Shaping a minibinder for an Acinetobacter lysozyme inhibitor

The target is a membrane-bound inhibitor of c-type lysozyme from Acinetobacter. The site in question spans helices, strands and loops, mixing acidic side chains with hydrophobic patches.

Target sequence: MKIKLITLTLALSAASLANAHNHEQLISNDYQLFSPEITSKITEHKPVSLDFIASAISTPTQAVLKENLGETKNVVVISDAETWYYGVQITDQANQKCSVSFIFDRENGKLSTSADLVSFHPVECELAVAQKLEKKNN

Starting binder, 70 residues long: QRYSLIFILLALRGVRQEDKREFRKAIKRRRRERGEDADAPVNPQNLSEEEREILYERFREAFEAAERSQ

Modelled complex:
Amino acid sequence: MKIKLITLTLALSAASLANAHNHEQLISNDYQLFSPEITSKITEHKPVSLDFIASAISTPTQAVLKENLGETKNVVVISDAETWYYGVQITDQANQKCSVSFIFDRENGKLSTSADLVSFHPVECELAVAQKLEKKNN
Amino acid sequence: QRYSLIFILLALRGVRQEDKREFRKAIKRRRRERGEDADAPVNPQNLSEEEREILYERFREAFEAAERSQ
């Protein structure tokens, strides 16, 4: 244990750094999408039911999002994608505060009309919504 | 339907955003070549069975890691 810590501390081996970078925490979707810098800017949380948010993300078009969640000021452009961030508070899930990301890929300068990826933070939010969606499909 | 939606979402939390983006591009390109609607959403609940199998194969390590965490 201490020998492994010393090796990591010295950072002298590419294999040791590669193994650390393969650690789930270093490459997790949550860390990349919902860094503290991003989540600290999500200060407003719209009260919603679990059914409401699960339904809204079933067809996550720009129009549906604007109508149901409003305009967001938290927009991040990474590479050829644009990510819209919203805060919601799920009133029938213990008033859980959630951050939601909607990723819109860009192709030939045109932003997609539907979100190509939807993610929630923290993981409890994502599990609750996924469970609701699975019940709907069952 | 090899994996539940819950499991797919948990597995994908361990996948880098760049790798997910390349997957989405590959799916849209494949749809165009097959005469399908490339503008349809590529999130997990909207993928066809064939497209889900491509997802599982491309991110095999992530799905295997998620299985070990259960």
């Amino acid at each position: 244990m201490k020998i492994k810590l010393i090796t990591l501390t010295l950072a002298l081996s590419a294999a040791s750094l590669a193994n650390a970078h393969n650690h789930e925490q270093l490459i997790s979707n949550d860390y990349q999408l919902f860094s503290p810098e991003i989540t600290s800017k999500i200060t407003e949380h719209k009260p919603v039911s679990l059914d409401f948010i699960a339904s809204a993300i079933s067809t996550p078009t720009q129009a549906v999002l604007k109508e149901n969640l409003g305009e967001t000021k938290n927009v991040v452009v990474i590479s050829d994608a644009e990510t819209w961030y919203y805060g919601v508070q799920i009133t029938d899930q213990a008033n859980q505060k959630c951050s939601v990301s909607f990723i819109f890929d860009r192709e030939n300068g045109k932003l997609s009309t539907s979100a190509d990826l939807v993610s929630f933070h923290p993981v409890e939010c994502e599990l609750a919504v996924a469970q609701k969606l699975e019940k709907k499909n069952n | 339907q090899r994996y539940s939606l819950i499991f797919i979402l948990l597995a994908l939390r361990g996948v880098r955003q760049e790798d997910k983006r390349e997957f989405r591009k590959a799916i849209k390109r494949r749809r165009r070549e097959r005469g399908e609607d490339a503008d349809a959403p590529v999130n997990p609940q909207n993928l066809s069975e064939e497209e889900r199998e491509i997802l599982y194969e491309r991110f095999r390590e992530a799905f295997e890691a998620a299985e070990r965490s259960q």

All structures and outcomes here come from computation, with no affinity measured in a laboratory.

At the start, the binder's first helix lays Leu5, Ile6, Leu9 and Leu10 against the target between Glu126 and Glu134, while its Arg13 pairs with target Asp30 and Glu126. Basic residues on the binder's second helix meet target Asp80, Asp105, Glu107 and Asp116. Each mutant carries substitutions in the binder and is compared with the template, the best design up to that point.

With R21N+V42R, predicted affinity falls. The new loop arginine forms salt bridges with target Asp105 and Asp116, but Asn21 gives up the bridge to Asp80, and binder Lys28 switches from Asp116 to Glu107. Arg42 may be competing for acids that already have partners.

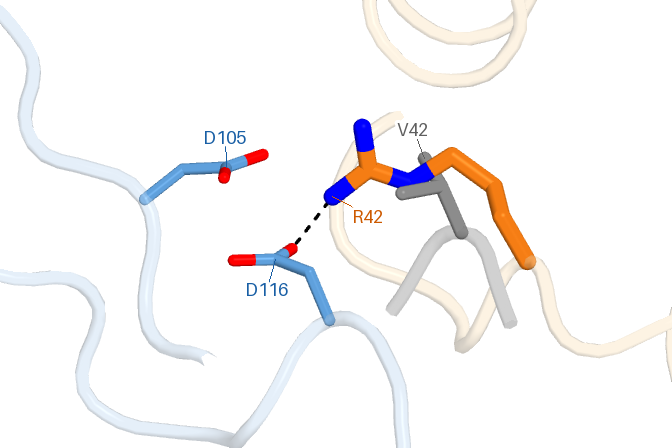
V42R beside target Asp105 and Asp116, with the old side chain in gray, the new one in orange and target residues in blue. Here and below, any dashes link polar atoms that lie close in one sampled model; the discussion ignores those that don't recur across predictions.

R13Y+G14N+N46D leaves predicted affinity about level, and the template stays. Tyr13 lacks the arginine's salt bridges and its hydrogen bond to the backbone of target Phe120. The binder shifts, however, bringing its Ile6 against target Leu127 and its Pro41 against target Pro60, which may compensate.

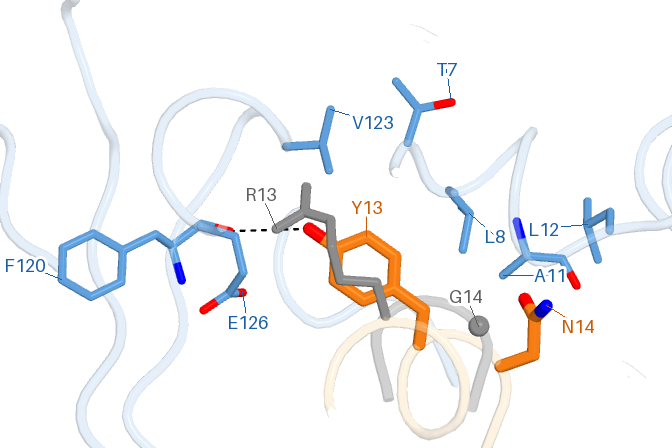
R13Y and G14N, with target residues including Phe120, Val123 and Glu126.

L12Q+Q17E+K28S makes predicted affinity fall sharply. Gln17 rested against target Gln32 and Leu33, which Glu17 only grazes, and Ser28 loses the bridge to Asp116. Adding an acid while removing a base plausibly suits this acidic surface poorly.

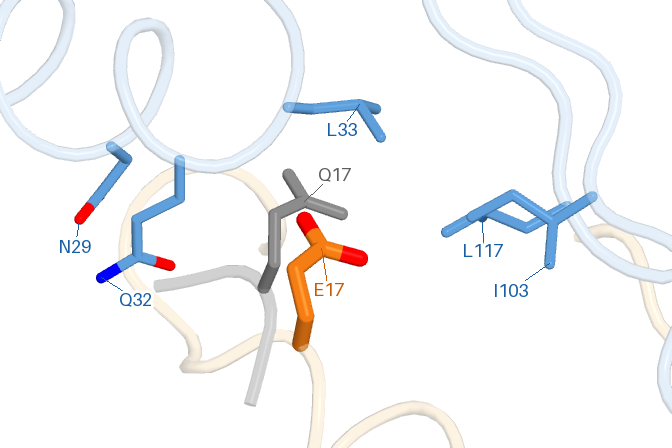
Q17E near target Gln32, Leu33, Ile103 and Leu117.

For L5K+R24V+K28D, predicted affinity falls steeply, and no reliable bound arrangement emerges. The original side chains provided packing against target Leu133 and salt bridges to Asp105 and Asp116. An aspartate at binder position 28 would be expected to repel the lysine's old partner.

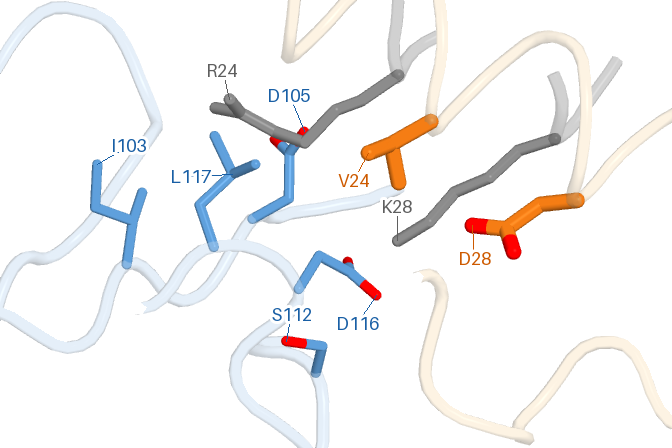
R24V and K28D, with target Ile103, Asp105 and Asp116.

R13A+V15T+K20Q lowers predicted affinity. Alanine has neither the reach nor the charge to engage target Asp30 and Glu126. The binder moves, and its Ile6, Gln17 and Val42 each lose some packing, while positions 15 and 20 remain marginal.

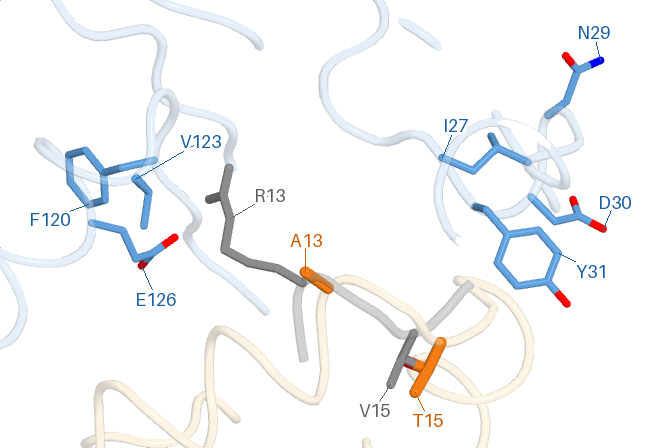
R13A and V15T amid target Asn29, Asp30, Tyr31 and Glu126.

Under R13Q+N43D+Q45V, predicted affinity falls. Val45 gains a hydrophobic contact with target Leu133, but neutral Gln13 keeps none of the arginine's polar links. Binder Asp43 also puts a negative charge near target Asp116, a possible further cost.

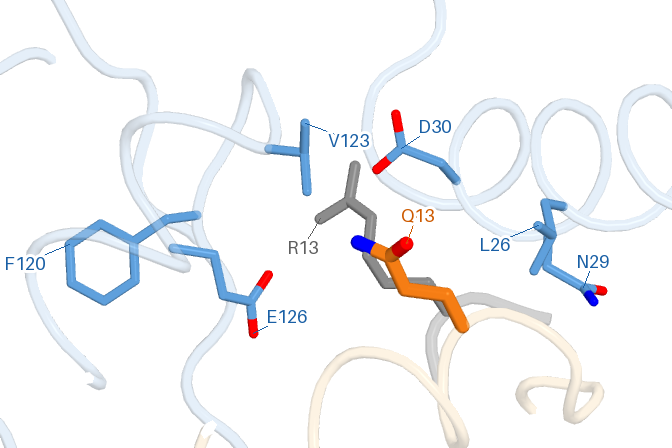
R13Q with target Asp30, Phe120, Val123 and Glu126.

With L10M+N43Q, predicted affinity rises, and this mutant becomes the template. Met10 keeps the leucine's contact with target Leu127 and extends to Val123 and Glu126. In the binder's loop, Asn43 only brushed the surface, whereas Gln43, one methylene longer, hydrogen bonds to the backbone of target Ile57 and Val118. Either substitution could contribute.

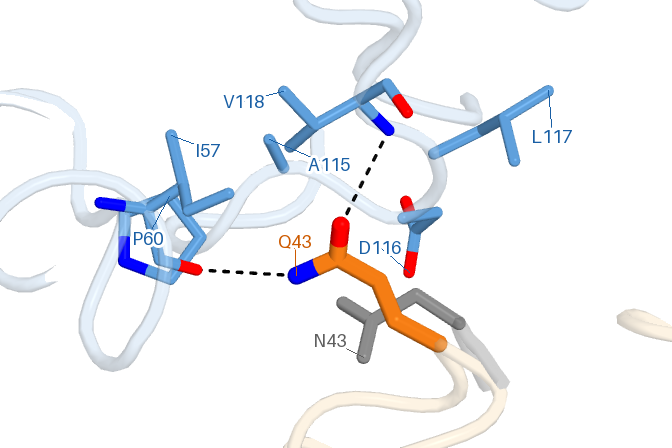
N43Q among target Ile57, Asp116, Leu117 and Val118.

L5Q+Q43N+Q70R brings predicted affinity down. Polar Gln5 trades the leucine's contact with target Leu133 for Glu134. Asn43 still bonds to target Val118 and adds a backbone link to Asp116, but no longer reaches target Ile57. Binder position 70 stays off the interface, so the cost probably lies with the other two.

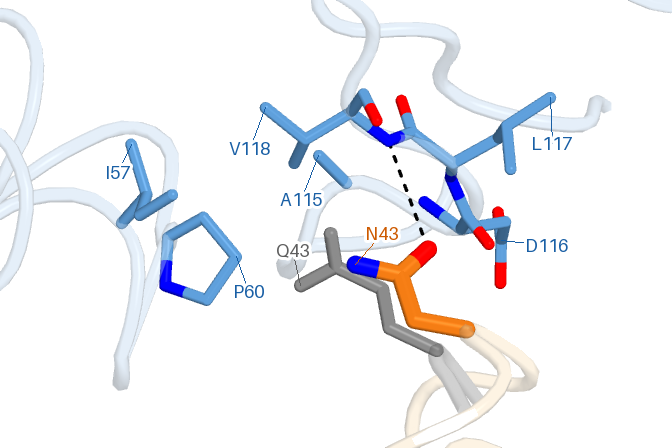
Q43N alongside target Ile57, Asp116, Leu117 and Val118.

After Q17R+D19E, predicted affinity falls. Arg17 exchanges packing against target Gln32 for a backbone hydrogen bond to target Asn29, while binder Gly14 loses its own bond to that residue. Position 19 makes no lasting contact in either form, suggesting that glutamine fits position 17 better.

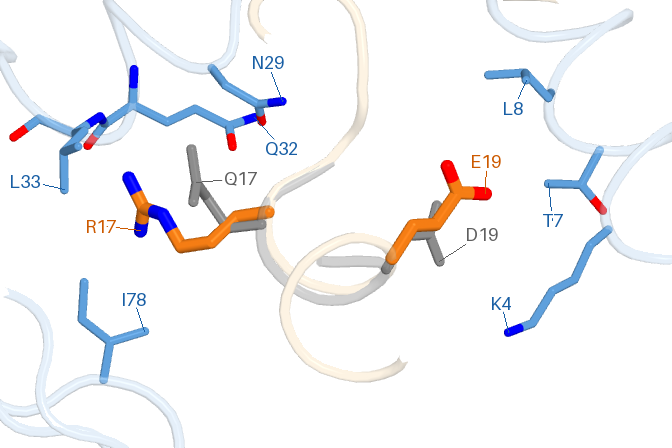
Q17R and D19E, with target Asn29, Gln32 and Leu33.

I6A+N46H+A66L raises predicted affinity, and all three substitutions enter the template. His46 hydrogen bonds to the backbone of target Ser58, which the asparagine hardly reached, and binder Lys28 adds a bridge to Asp105. Leu66 only skims the target. Ala6 surrenders packing against target Ala130, Gln131 and Glu134, so the contacts do not explain any benefit from shrinking it.

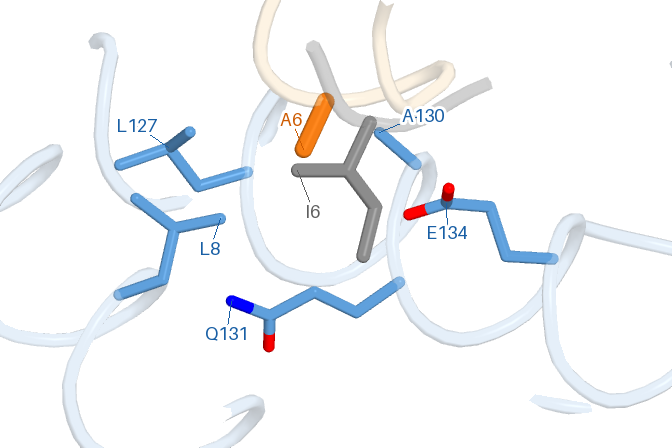
I6A facing target Ala130, Gln131 and Glu134.

With L5Y+R32K+Q45D, predicted affinity falls. Tyr5 keeps the leucine's contacts and adds target Ala130, Lys32 preserves the bridge to Glu107, and Asp45 loses only faint contacts. These changes explain little, though an acid may be unwelcome near hydrophobic target Ile57 and Leu133.

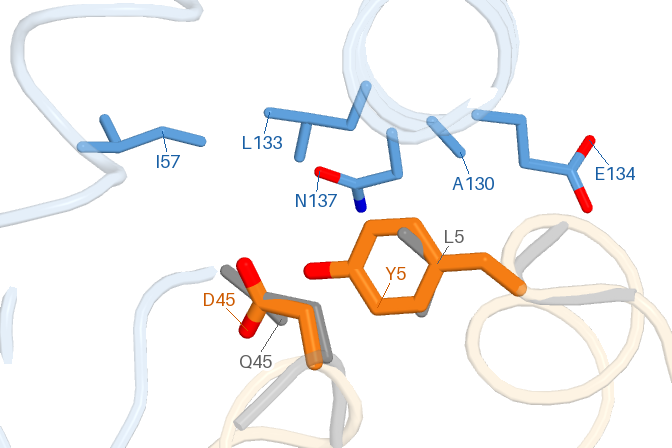
L5Y and Q45D near target Ile57, Ala130, Leu133 and Glu134.

R16F+K28H+P41S produces a fall in predicted affinity. Phe16 settles against target Gln25, but the binder shifts and its Glu18 loses a hydrogen bond to target Gln32. Mostly neutral His28 offers only a hydrogen bond to target Asp116, probably a poor replacement for the lysine's bridges to Asp105 and Asp116.

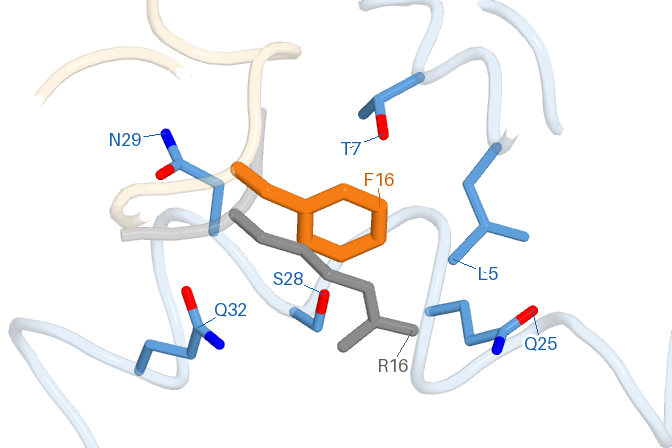
R16F beside target Gln25, Asn29 and Gln32.

For L9R+G14V+Q45M, predicted affinity rises, giving a new template. Arg9 retains the leucine's contact with target Ala130 while adding a salt bridge to Glu126 and a hydrogen bond to the Val118 backbone. Its long stem and charged tip seem well matched to this mixed patch. Met45 lies against target Ser58 and Leu133, and binder residues 41 to 43 also gain contacts. Val14 remains peripheral.

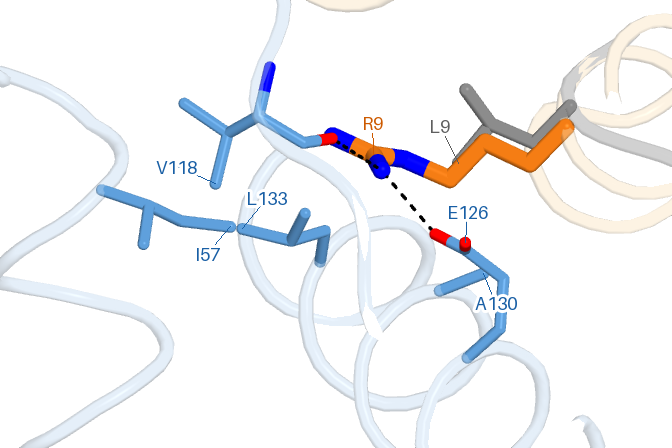
L9R with target Val118, Glu126 and Ala130.

M45Q+R58F+R60P lowers predicted affinity. Restoring Gln45 gives up the methionine's packing, and binder Pro41, Val42 and His46 lose contacts too. Binder positions 58 and 60 stay clear of the target, but proline could disturb the third helix, so the loss cannot be assigned to position 45 alone.

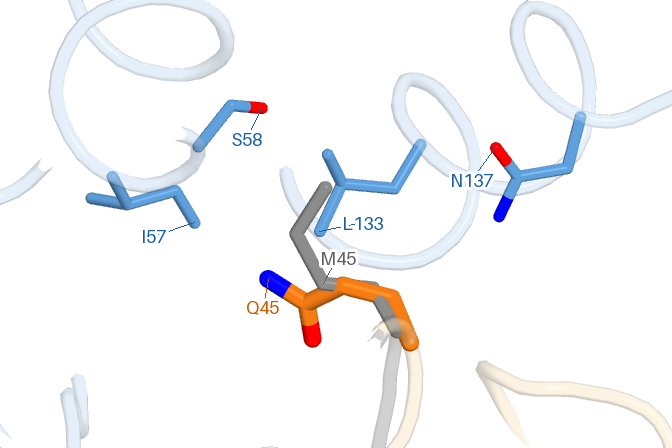
M45Q next to target Ile57, Ser58, Leu133 and Asn137.

With R9F+R16H+P41H, predicted affinity falls. Phe9 covers target Ala130 and Leu133, but its ring cannot reproduce the arginine's bonds to Glu126 and Val118. His16 picks up target Gln25, while His41 keeps target Pro60 and loses Ser114. The binder's loop also loses its packing against target Ser58.

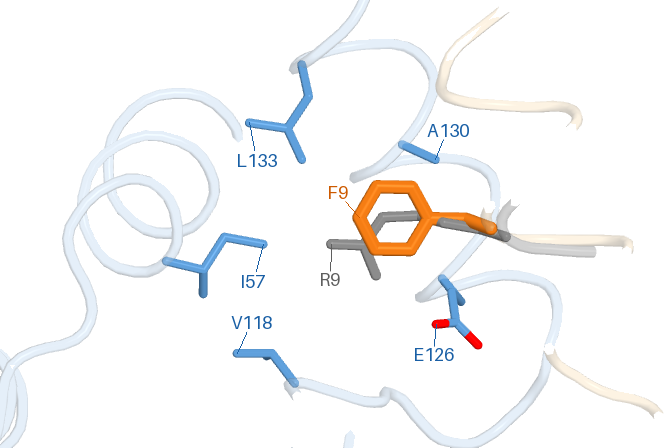
R9F among target Val118, Glu126, Ala130 and Leu133.

E18R+Q43K+M45R sends predicted affinity far down, with no trustworthy placement of the binder. The replaced residues had hydrogen bonded to target Gln32 and Ile57 and nestled against target Ser58 and Leu133. None of those partners is acidic, which may be why extra positive charge fails here.

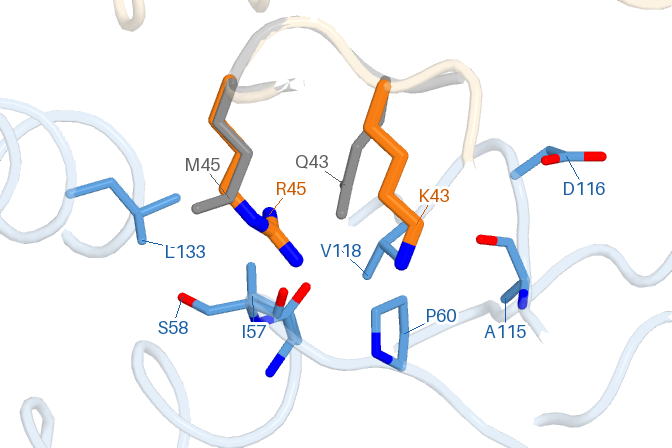
Q43K and M45R laid onto the template's pose, near target Ile57, Ser58 and Leu133.

M10L+V14G+H46N leaves predicted affinity essentially unchanged, so the template is kept. All three restore starting residues. Leu10 contacts target Leu127 in place of Val123, Gly14 gains a backbone bond to target Asn29, and Asn46 loses hold of target Ser58. Either these effects cancel, or the earlier gains owed more to the accompanying substitutions.

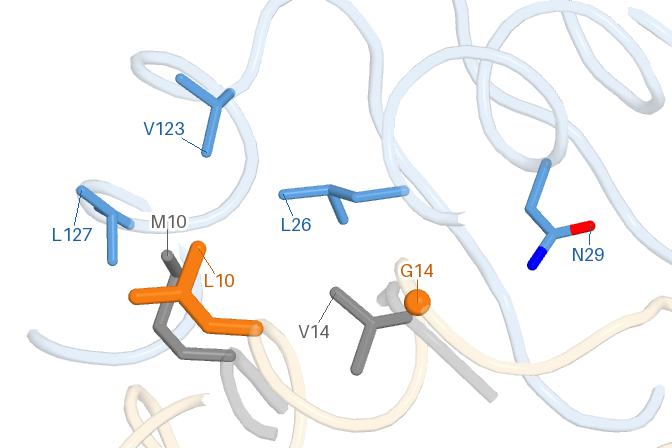
M10L and V14G with target Asn29, Val123 and Leu127.

On making R16E+R21E, predicted affinity falls sharply, and the bound arrangement becomes uncertain. Both arginines touched the target only lightly in the template, so direct contacts do not account for this. Reversing two charges may weaken longer-range attraction to the acidic site.

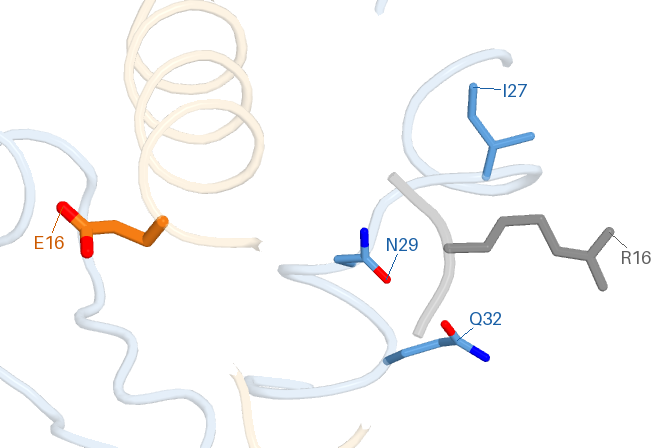
R16E laid onto the template's pose, beside target Ile27, Asn29 and Gln32.

R9H+K20T+H46T causes a large fall in predicted affinity. His9 hydrogen bonds to target Glu126 but lacks the salt bridge and the link to Val118. Thr20 and Thr46 scarcely reach target Leu117 and Ser58, respectively. All three side chains are shorter, and lost reach is a plausible common cause.

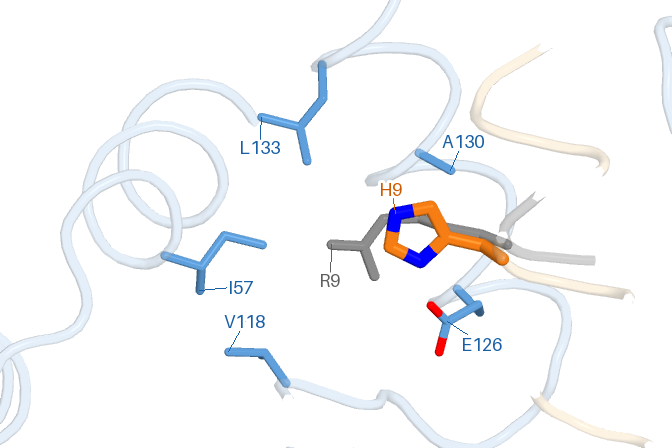
R9H near target Val118, Glu126 and Ala130.

The best design overall is the template established by L9R+G14V+Q45M. It carries I6A+L9R+L10M+G14V+N43Q+Q45M+N46H+A66L, has a confidently modelled interface, and stands far above the start in predicted affinity.

Final binder: QRYSLAFIRMALRVVRQEDKREFRKAIKRRRRERGEDADAPVQPMHLSEEEREILYERFREAFEALERSQ

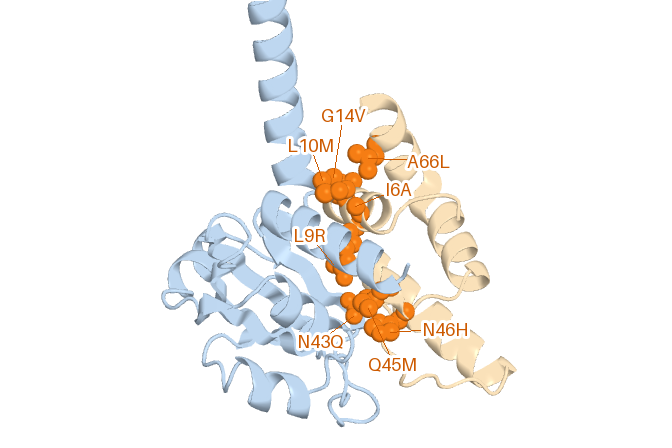
The final complex, with the target in pale blue, the binder in pale orange and side chains that differ from the start as orange spheres.

On the binder's first helix, the predictions favor leucine at position 5 against target Leu133, and arginines at 9 and 13 that reach both Glu126 and the target backbone, although one mutant with Tyr13 holds level. On the second helix, they favor glutamine at 17 against target Gln32 and Leu33, lysine at 20 along Leu117, and bases at 24 and 28 facing Asp105 and Asp116. In the following loop, they favor glutamine at 43 for bonding to the target backbone and methionine at 45 for packing. Positions 10, 14 and 46 tolerate a joint return to their starting residues.

Because the substitutions come in groups, these preferences are inferences. The predictions argue against acids replacing the binder's bases, against side chains at 9 that lack arginine's reach and charge, and against charges of either sign at 43 and 45. They favor positive charge toward the target's acids, with neutral side chains where the loop meets exposed backbone and hydrophobic surface.